# Fitting a minibinder to an acyl-CoA thioesterase

A phenylalanine sits at the end of a strand on our target, offering a binder both an aromatic ring to lean on and a backbone to pair with. The target is an acyl-CoA thioesterase from Planctomycetota, and what follows is a ranked series of variants of a 72-residue minibinder. Every structure and outcome here is computed, not measured in an assay.

Target sequence: MPTPPSQRPADAPAPSNSPPDASGKERTLALRVVTMPRETNQYGTIFGGVVLSYIDQAGFVEARRHGLHRWVTASIDRVDFQAPVMLGDIVSFWTTVSRFGTKSVTVCVQVEAERFGSIESVPVTTATITMVAVDETGKPIPFRSEPTG

Starting binder: GKSEFKAFGQSFTKEEYEQLIELLEEYEDNPEAKKLLKKVKKALKKAKKTGDYDPTKILKLYFKFLRIKRNQ

Co-folded model of the target and the binder:
């Protein structure tokens, strides 16, 4: 059997904080960003709307893995800002699919931050987002024949 | 589902509204963005008067902007 390659900090295993029993799937890294100074409020935290913008992008990235369609965001059902995202954070957006519909993908997004000066990731936000496949006129279209729950 | 936005430890001030206004002004040729911009400015006036910067209200407005941006 081949020997494992040498380990790098970027190859470290993801934290084990996945939701239990969501089909047993491992989460996928949809986005990793470094925060920008223009994105901060007067308290040095990243605007909540900017975090929401990244969550929206993460939902799209996950949905695209399941079909090359025009995807629109139908809803964001739960956004729990558990801790602020700070200037200087490296922020990771982890996705799992919680439901496939005939025309939609519902994605759980877990947002984690590595604080400046630390490699430890802490949970800062979670969200559930539903992406819908649409045609050129914005009408929802099926992309699967059988939904999964 | 019930209330969709919770904001523990996140400060929401007039700056959240002002940032969204700035973004929407880049889309002023889009009729939906113009309509949303008026709504955001009205919401900011109300928030300043009451001192109530409700995260749910601003994030819902922000979500509407994201839908406009994605649909072009």
């Amino acid at each position: 059997m081949p020997t494992p390659p040498s380990q790098r900090p970027a190859d470290a295993p993801a934290p084990s904080n996945s939701p239990p029993d969501a089909s047993g799937k491992e989460r996928t890294l949809a986005l990793r960003v470094v925060t920008m100074p223009r994105e901060t409020n007067q308290y040095g935290t990243i605007f909540g709307g900017v975090v929401l913008s990244y969550i929206d992008q993460a939902g799209f990235v996950e949905a695209r893995r399941h079909g090359l369609h025009r995807w629109v965001t139908a809803s964001i059902d739960r956004v729990d800002f558990q801790a602020p995202v700070m200037l200087g954070d490296i922020v990771s957006f982890w996705t799992t699919v919680s439901r496939f519909g005939t025309k939609s993908v519902t994605v759980c997004v877990q947002v984690e931050a590595e604080r400046f000066g630390s490699i430890e990731s802490v949970p800062v936000t979670t969200a559930t987002i539903t992406m819908v496949a649409v045609d050129e006129t914005g009408k929802p279209i099926p992309f699967r024949s059988e939904p999964t729950g | 589902g019930k209330s969709e936005f919770k904001a523990f430890g996140q400060s929401f001030t007039k700056e959240e509204y002002e940032q969204l206004i700035e973004l929407l002004e880049e889309y002023e040729d889009n009729p939906e963005a113009k309509k949303l911009l008026k709504k955001v400015k009205k919401a900011l006036k109300k928030a300043k008067k009451t001192g109530d910067y409700d995260p749910t209200k601003i994030l819902k407005l922000y979500f509407k902007f994201l839908r406009i941006k994605r649909n072009q």

In the starting model, the binder's first strand and the following loop pair with the backbone of target Val79 and Phe81, our phenylalanine. The binder's first helix lies against target Phe47, while its third covers a patch that includes target Leu52, Asp56 and Ile76. Each round makes one change to the parent, meaning the best design so far.

## Round 1: F63L

Against the target, the F63L variant is predicted to perform on par with the parent. In the binder's third helix, Phe63 rests on target Thr73, Ser75 and Ile76. Leucine keeps only Ile76 but reaches target Leu52, where binder Leu59 also replaces Leu66 as a contact. The hydrophobic packing seems able to rearrange at little cost. Phe63 stays.

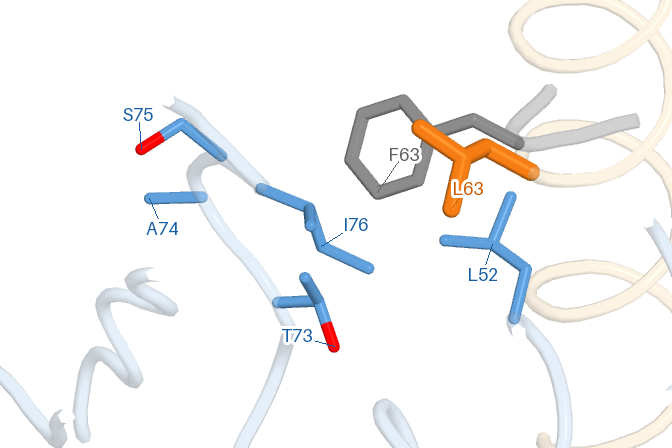
F63L beside target Leu52, Thr73, Ser75 and Ile76, with the old side chain gray, the new one orange and target residues blue. In every panel, a dashed line is a polar contact in that particular model; a bond that most other predictions lack is treated as absent in the text.

## Round 2: E4R

The likely effect of E4R is that binding gets neither stronger nor weaker. Binder Glu4, in the first strand, shares a backbone hydrogen bond with target Val79, which arginine only grazes. Binder Glu15 also loses its contact with target Asn41 and its bond to the Gln42 backbone. Why these losses cost so little is unclear, and the parent is kept.

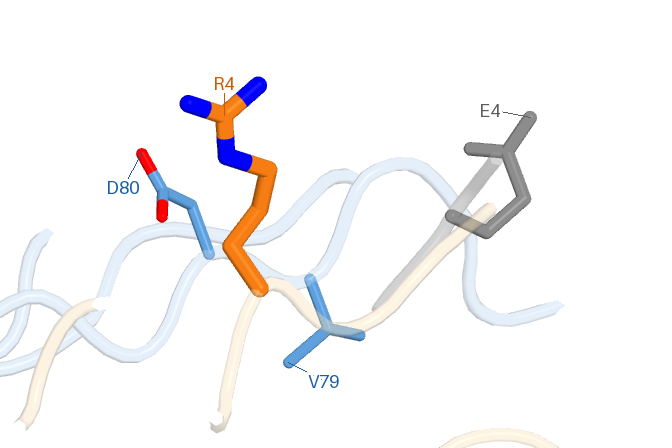
E4R near target Val79 and Asp80, with the old binder laid onto the new pose.

## Round 3: R70L

With R70L, predicted affinity for the target worsens. Binder Arg70, near the end of the third helix, forms a salt bridge with target Asp56 and lies against Phe60. The leucine variant cannot be placed reliably, but a shorter, uncharged side chain cannot make that bridge, which plausibly explains the drop. Arginine stays.

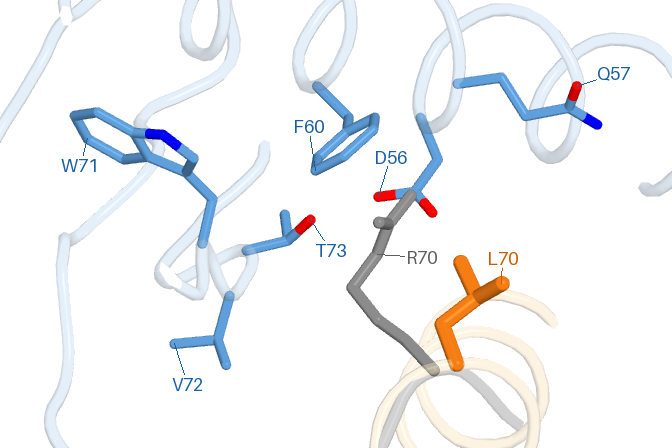
R70L near target Asp56, Phe60 and Trp71, with the variant laid onto the parent's pose.

## Round 4: F8L

If I had to sum up the prediction for F8L in a word, it'd be neutral. Binder Phe8, in the loop after the first strand, bonds backbone to backbone with target Phe81. Leucine merely brushes that residue, while binder Leu66 gains a contact with target Asp56. The two effects may offset each other, and the change is set aside.

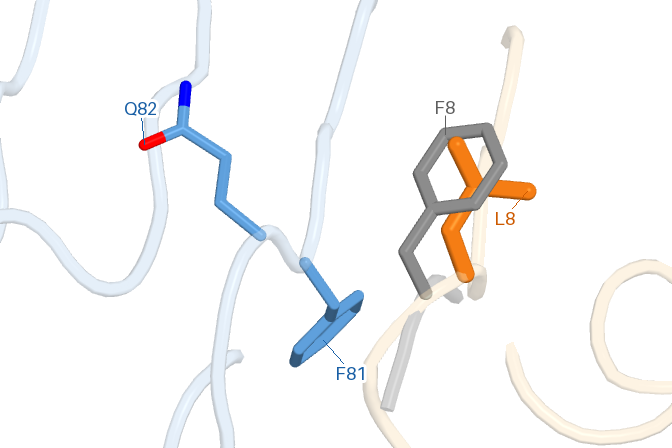
F8L beside target Phe81 and Gln82.

## Round 5: R67S

For this binder, R67S is expected to hinder binding. Arg67 reaches from the binder's third helix to hydrogen-bond with the backbone of target Thr73. Serine can also donate a hydrogen bond, but is probably too short to span the gap. The variant's pose is too uncertain to check this, and Arg67 remains.

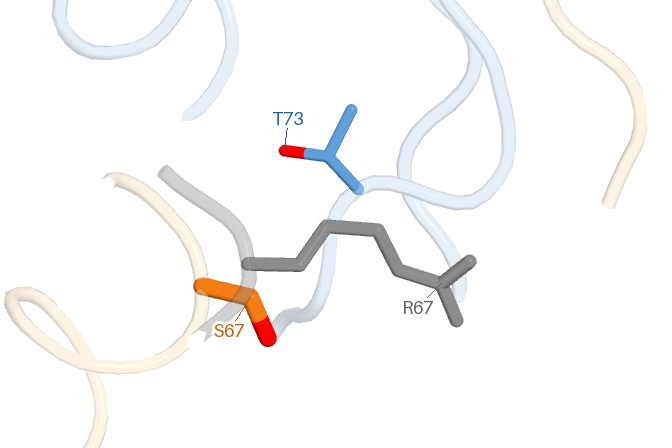
R67S beside target Thr73.

## Round 6: Q10L

The Q10L variant is predicted to perform worse against the target than the parent. Binder Gln10, a loop residue, hydrogen-bonds to the backbone of target Ile46 and leans on Phe81. Leucine offers similar bulk without the polar amide, so the missing bond is a reasonable suspect, though no dependable pose emerges. The change is dropped.

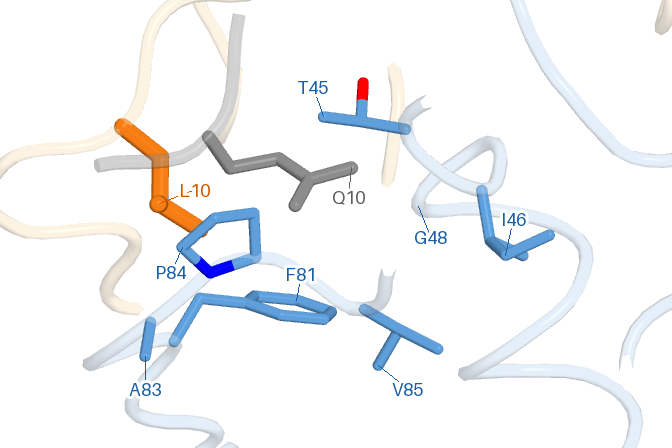
Q10L among target Ile46, Gly48, Phe81 and Pro84.

## Round 7: Q10D

The likely effect of Q10D is that binding gets weaker. Again the variant's placement is uncertain. Aspartate is polar, but it is shorter than glutamine and its charged side chain cannot donate a hydrogen bond to target Ile46. Together with the leucine result, this suggests that the site favors a donor with glutamine's reach. Binder Gln10 is kept.

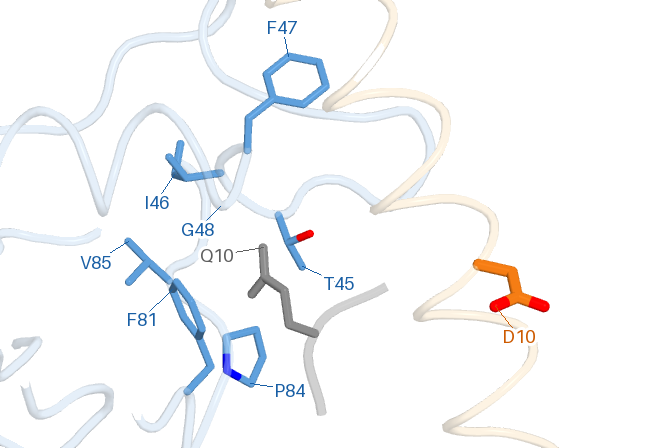
Q10D near target Ile46, Phe47 and Phe81, with the variant laid onto the parent's pose.

## Round 8: A7W

With A7W, computed affinity worsens. Ala7 sits in the binder loop just past the first strand, in faint contact with target Phe81. The tryptophan variant has no trustworthy pose. Its large ring system may crowd a loop that needs to lie close to the target, and alanine stays.

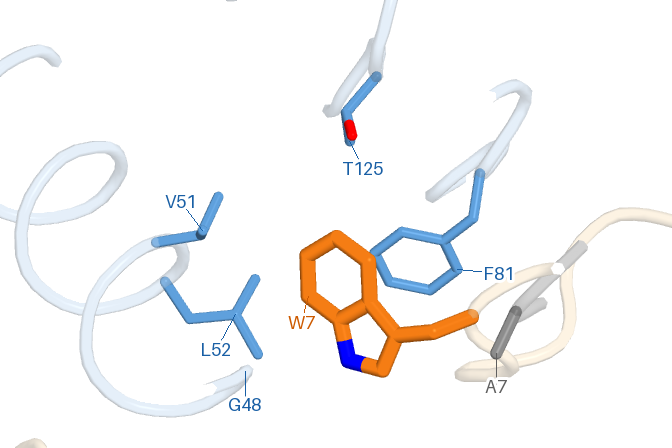
A7W near target Gly48, Val51, Leu52 and Phe81.

## Round 9: A7L

In a word, the prediction for A7L is worse. Leucine is smaller than tryptophan, yet it too leaves the binder without a reliable placement. Although binder Ala7 hardly meets target Phe81, both results suggest that its small size matters, for the fit or for the loop's own shape. The parent is unchanged.

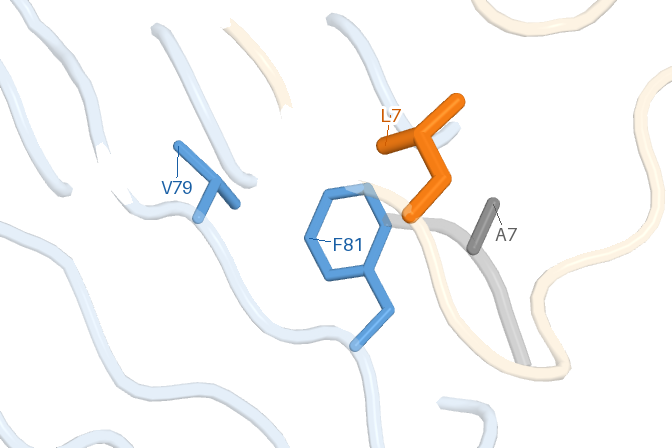
A7L beside target Val79 and Phe81.

## Round 10: N71Y

For this binder, N71Y is modelled as binding-neutral. Asn71, at the end of the binder's third helix, only skims Val72 and the target's own Arg70. Tyrosine settles against target Val72, but this extra contact is perhaps too peripheral to matter. It is not carried forward.

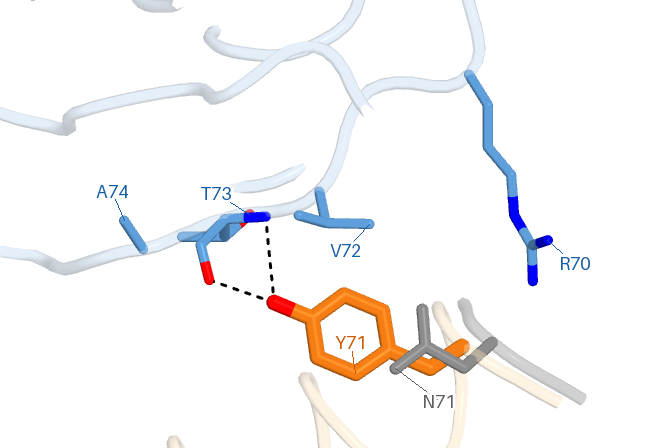
N71Y beside target Arg70, Val72 and Thr73.

## Round 11: T13D

Against the target, the T13D variant is predicted to outperform the parent. This binder loop position makes only glancing contact with target Tyr43, as either threonine or aspartate. Elsewhere, binder Leu59 gains packing against target Leu52.

The local contacts do not explain the gain. Aspartate often stabilizes the start of a helix, and this one sits just ahead of the binder's first, so the benefit may be indirect. T13D joins the parent.

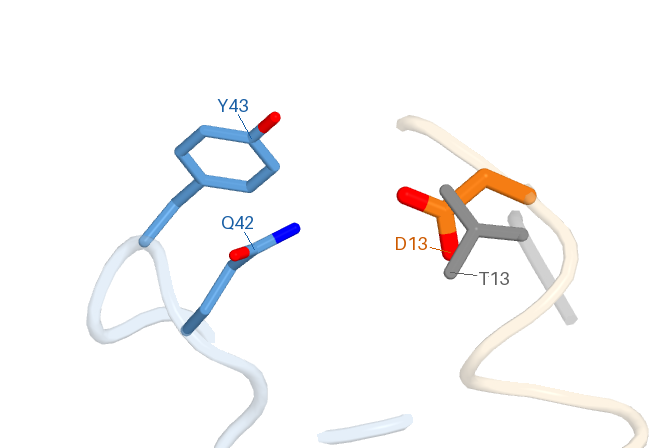
T13D near target Gln42 and Tyr43.

## Round 12: G1Y

G1Y is expected to leave binding neither stronger nor weaker. Gly1, the binder's first residue, scarcely reaches target Asp77, whereas tyrosine rests on Asp80 and the pose shifts. Binder Phe8 gains contacts with target Ala83 and Pro84. Meanwhile binder Glu4 loses its backbone bonds to target Arg78 and Val79, and binder Phe5 lifts off Val79. It looks like an even trade, and glycine stays.

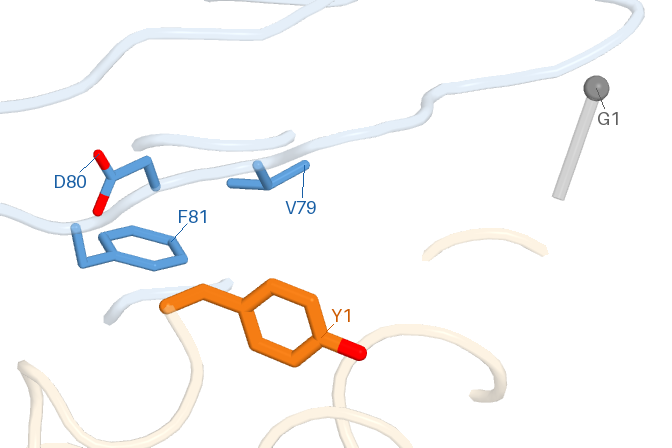
G1Y near target Val79, Asp80 and Phe81, with the old binder laid onto the new pose.

## Round 13: F5V

With F5V, predicted affinity improves. Phe5, in the binder's first strand, lies against target Val79, while valine contacts Phe81 instead. Valine's branched side chain suits strand geometry, and its compact shape may fit more easily beside the target's ring. F5V is carried forward alongside T13D.

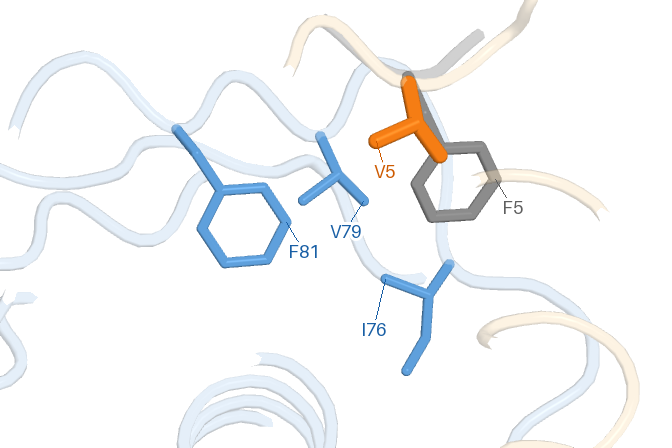
F5V among target Ile76, Val79 and Phe81.

## Round 14: S3M

If I had to sum up the prediction for S3M, it'd be far better. Ser3, in the loop leading into the binder's first strand, has no consistent contact with the target. Methionine reaches target Ile76, and neighboring binder Glu4 gains a backbone bond to target Asp77.

A long, flexible, hydrophobic side chain probably anchors this end of the strand and helps extend the pairing. That apparently outweighs a possible cost, as binder Lys6 now sits near target Arg78, another positive charge. S3M joins the parent.

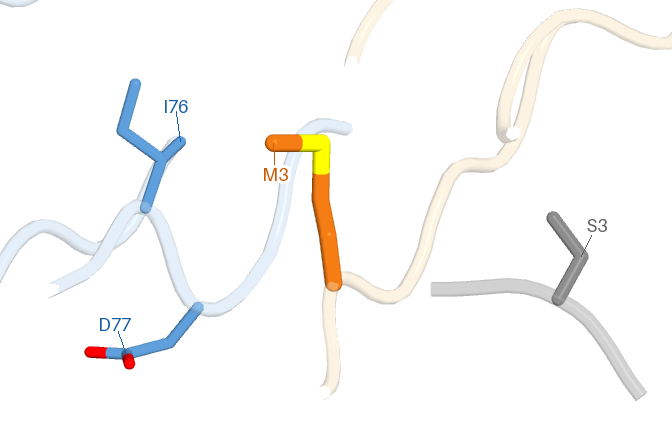
S3M beside target Ile76 and Asp77, with the old binder laid onto the new pose.

## Round 15: E25K

For this binder, E25K is predicted to be binding-neutral. Neither glutamate nor lysine makes lasting contact with the target from this spot in the first helix, so the charge reversal is probably too distant to be felt. Glutamate stays.

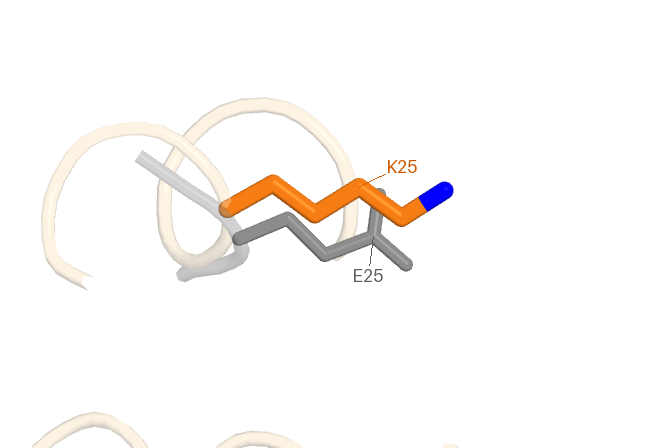
E25K on the binder, with no target residue close enough to be drawn.

## Round 16: E4P

The E4P variant is computed to perform worse against the target than the parent. Binder Glu4 now pairs with the backbone of target Asp77 and Val79 and rests against Arg78. Proline keeps only the Val79 bond. It has no backbone NH to donate and fits poorly in a strand, which likely undoes the extended pairing. The change is dropped.

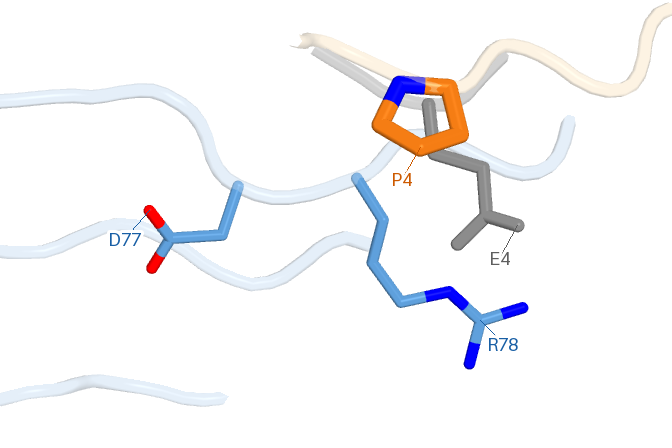
E4P beside target Asp77 and Arg78.

## Round 17: E4F

The likely effect of E4F is that binding stays about the same. Like glutamate, phenylalanine makes backbone bonds to target Asp77 and Val79 and lies against Arg78. Given the arginine and proline results, binder position 4 appears to depend more on an ordinary backbone than on any particular charge. Glu4 remains.

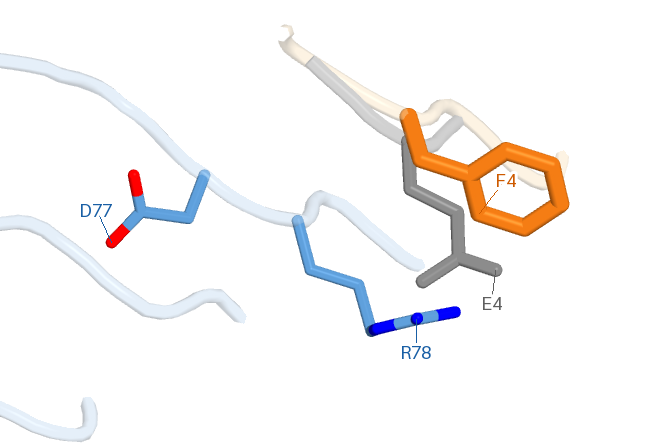
E4F beside target Asp77 and Arg78.

## Round 18: K6I

With K6I, predicted affinity is maintained. In the binder's first strand, isoleucine preserves lysine's backbone bonds to target Val79 and Phe81 and its contact with Asp80. It also removes the positive charge near target Arg78, and the lack of benefit suggests that this repulsion is mild. Lysine stays.

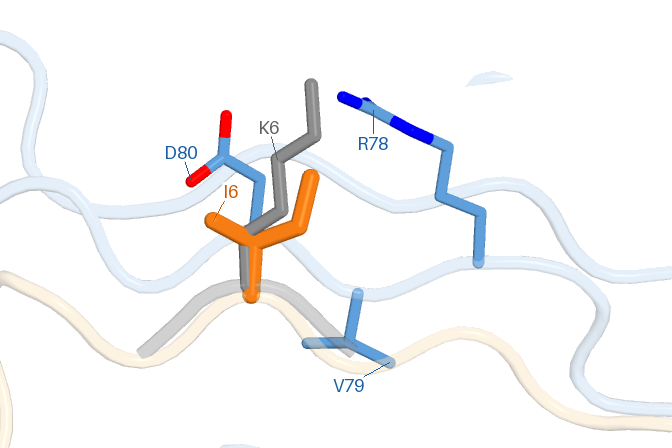
K6I beside target Arg78, Val79 and Asp80.

## The best design in the series

The top-ranked design combines S3M, F5V and T13D. It is predicted to bind far better than the start, and its interface is modelled with confidence.

Final binder: GKMEVKAFGQSFDKEEYEQLIELLEEYEDNPEAKKLLKKVKKALKKAKKTGDYDPTKILKLYFKFLRIKRNQ

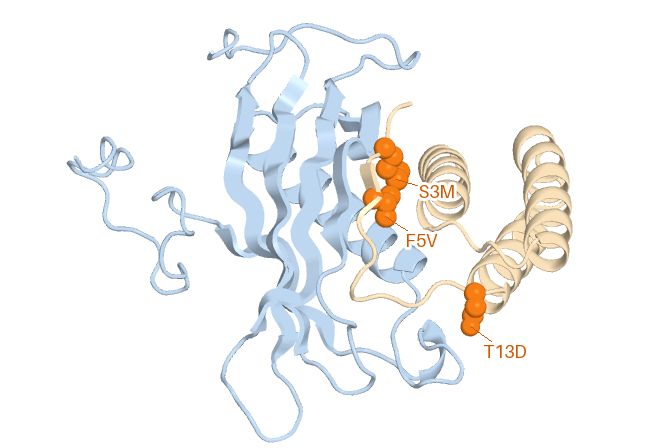
The final complex, with the target pale blue, the binder pale orange and the side chains changed by S3M, F5V and T13D as orange spheres.

## What this target wants

The predictions favor a binder that pairs with the backbone of target Asp77, Val79 and Phe81, here through binder positions 4, 6, 8 and 9. Positions 4, 6 and 8 tolerate other side chains, but proline at 4 is best avoided. Beside this pairing, the models prefer hydrophobic residues of suitable size: a long methionine at 3 for target Ile76, the largest step in the series, and a compact valine at 5 for target Phe81.

In the binder's loops, they favor small alanine at 7 over bulky replacements, and glutamine at 10 for the backbone of target Ile46. Aspartate is preferred at 13, perhaps for the binder's own structure.

The binder's first helix covers target Phe47 with Glu15, Glu16 and Gln19, none of them varied here. Its third helix sets Leu59, Phe63 and Leu66 over the patch around target Leu52 and Ile76, with leucine also acceptable at 63. The predictions favor keeping binder Arg70 for its salt bridge to target Asp56, and Arg67 too, although its early bond to target Thr73 is not among the final contacts. The shorter, uncharged replacement tried for each arginine weakens predicted binding.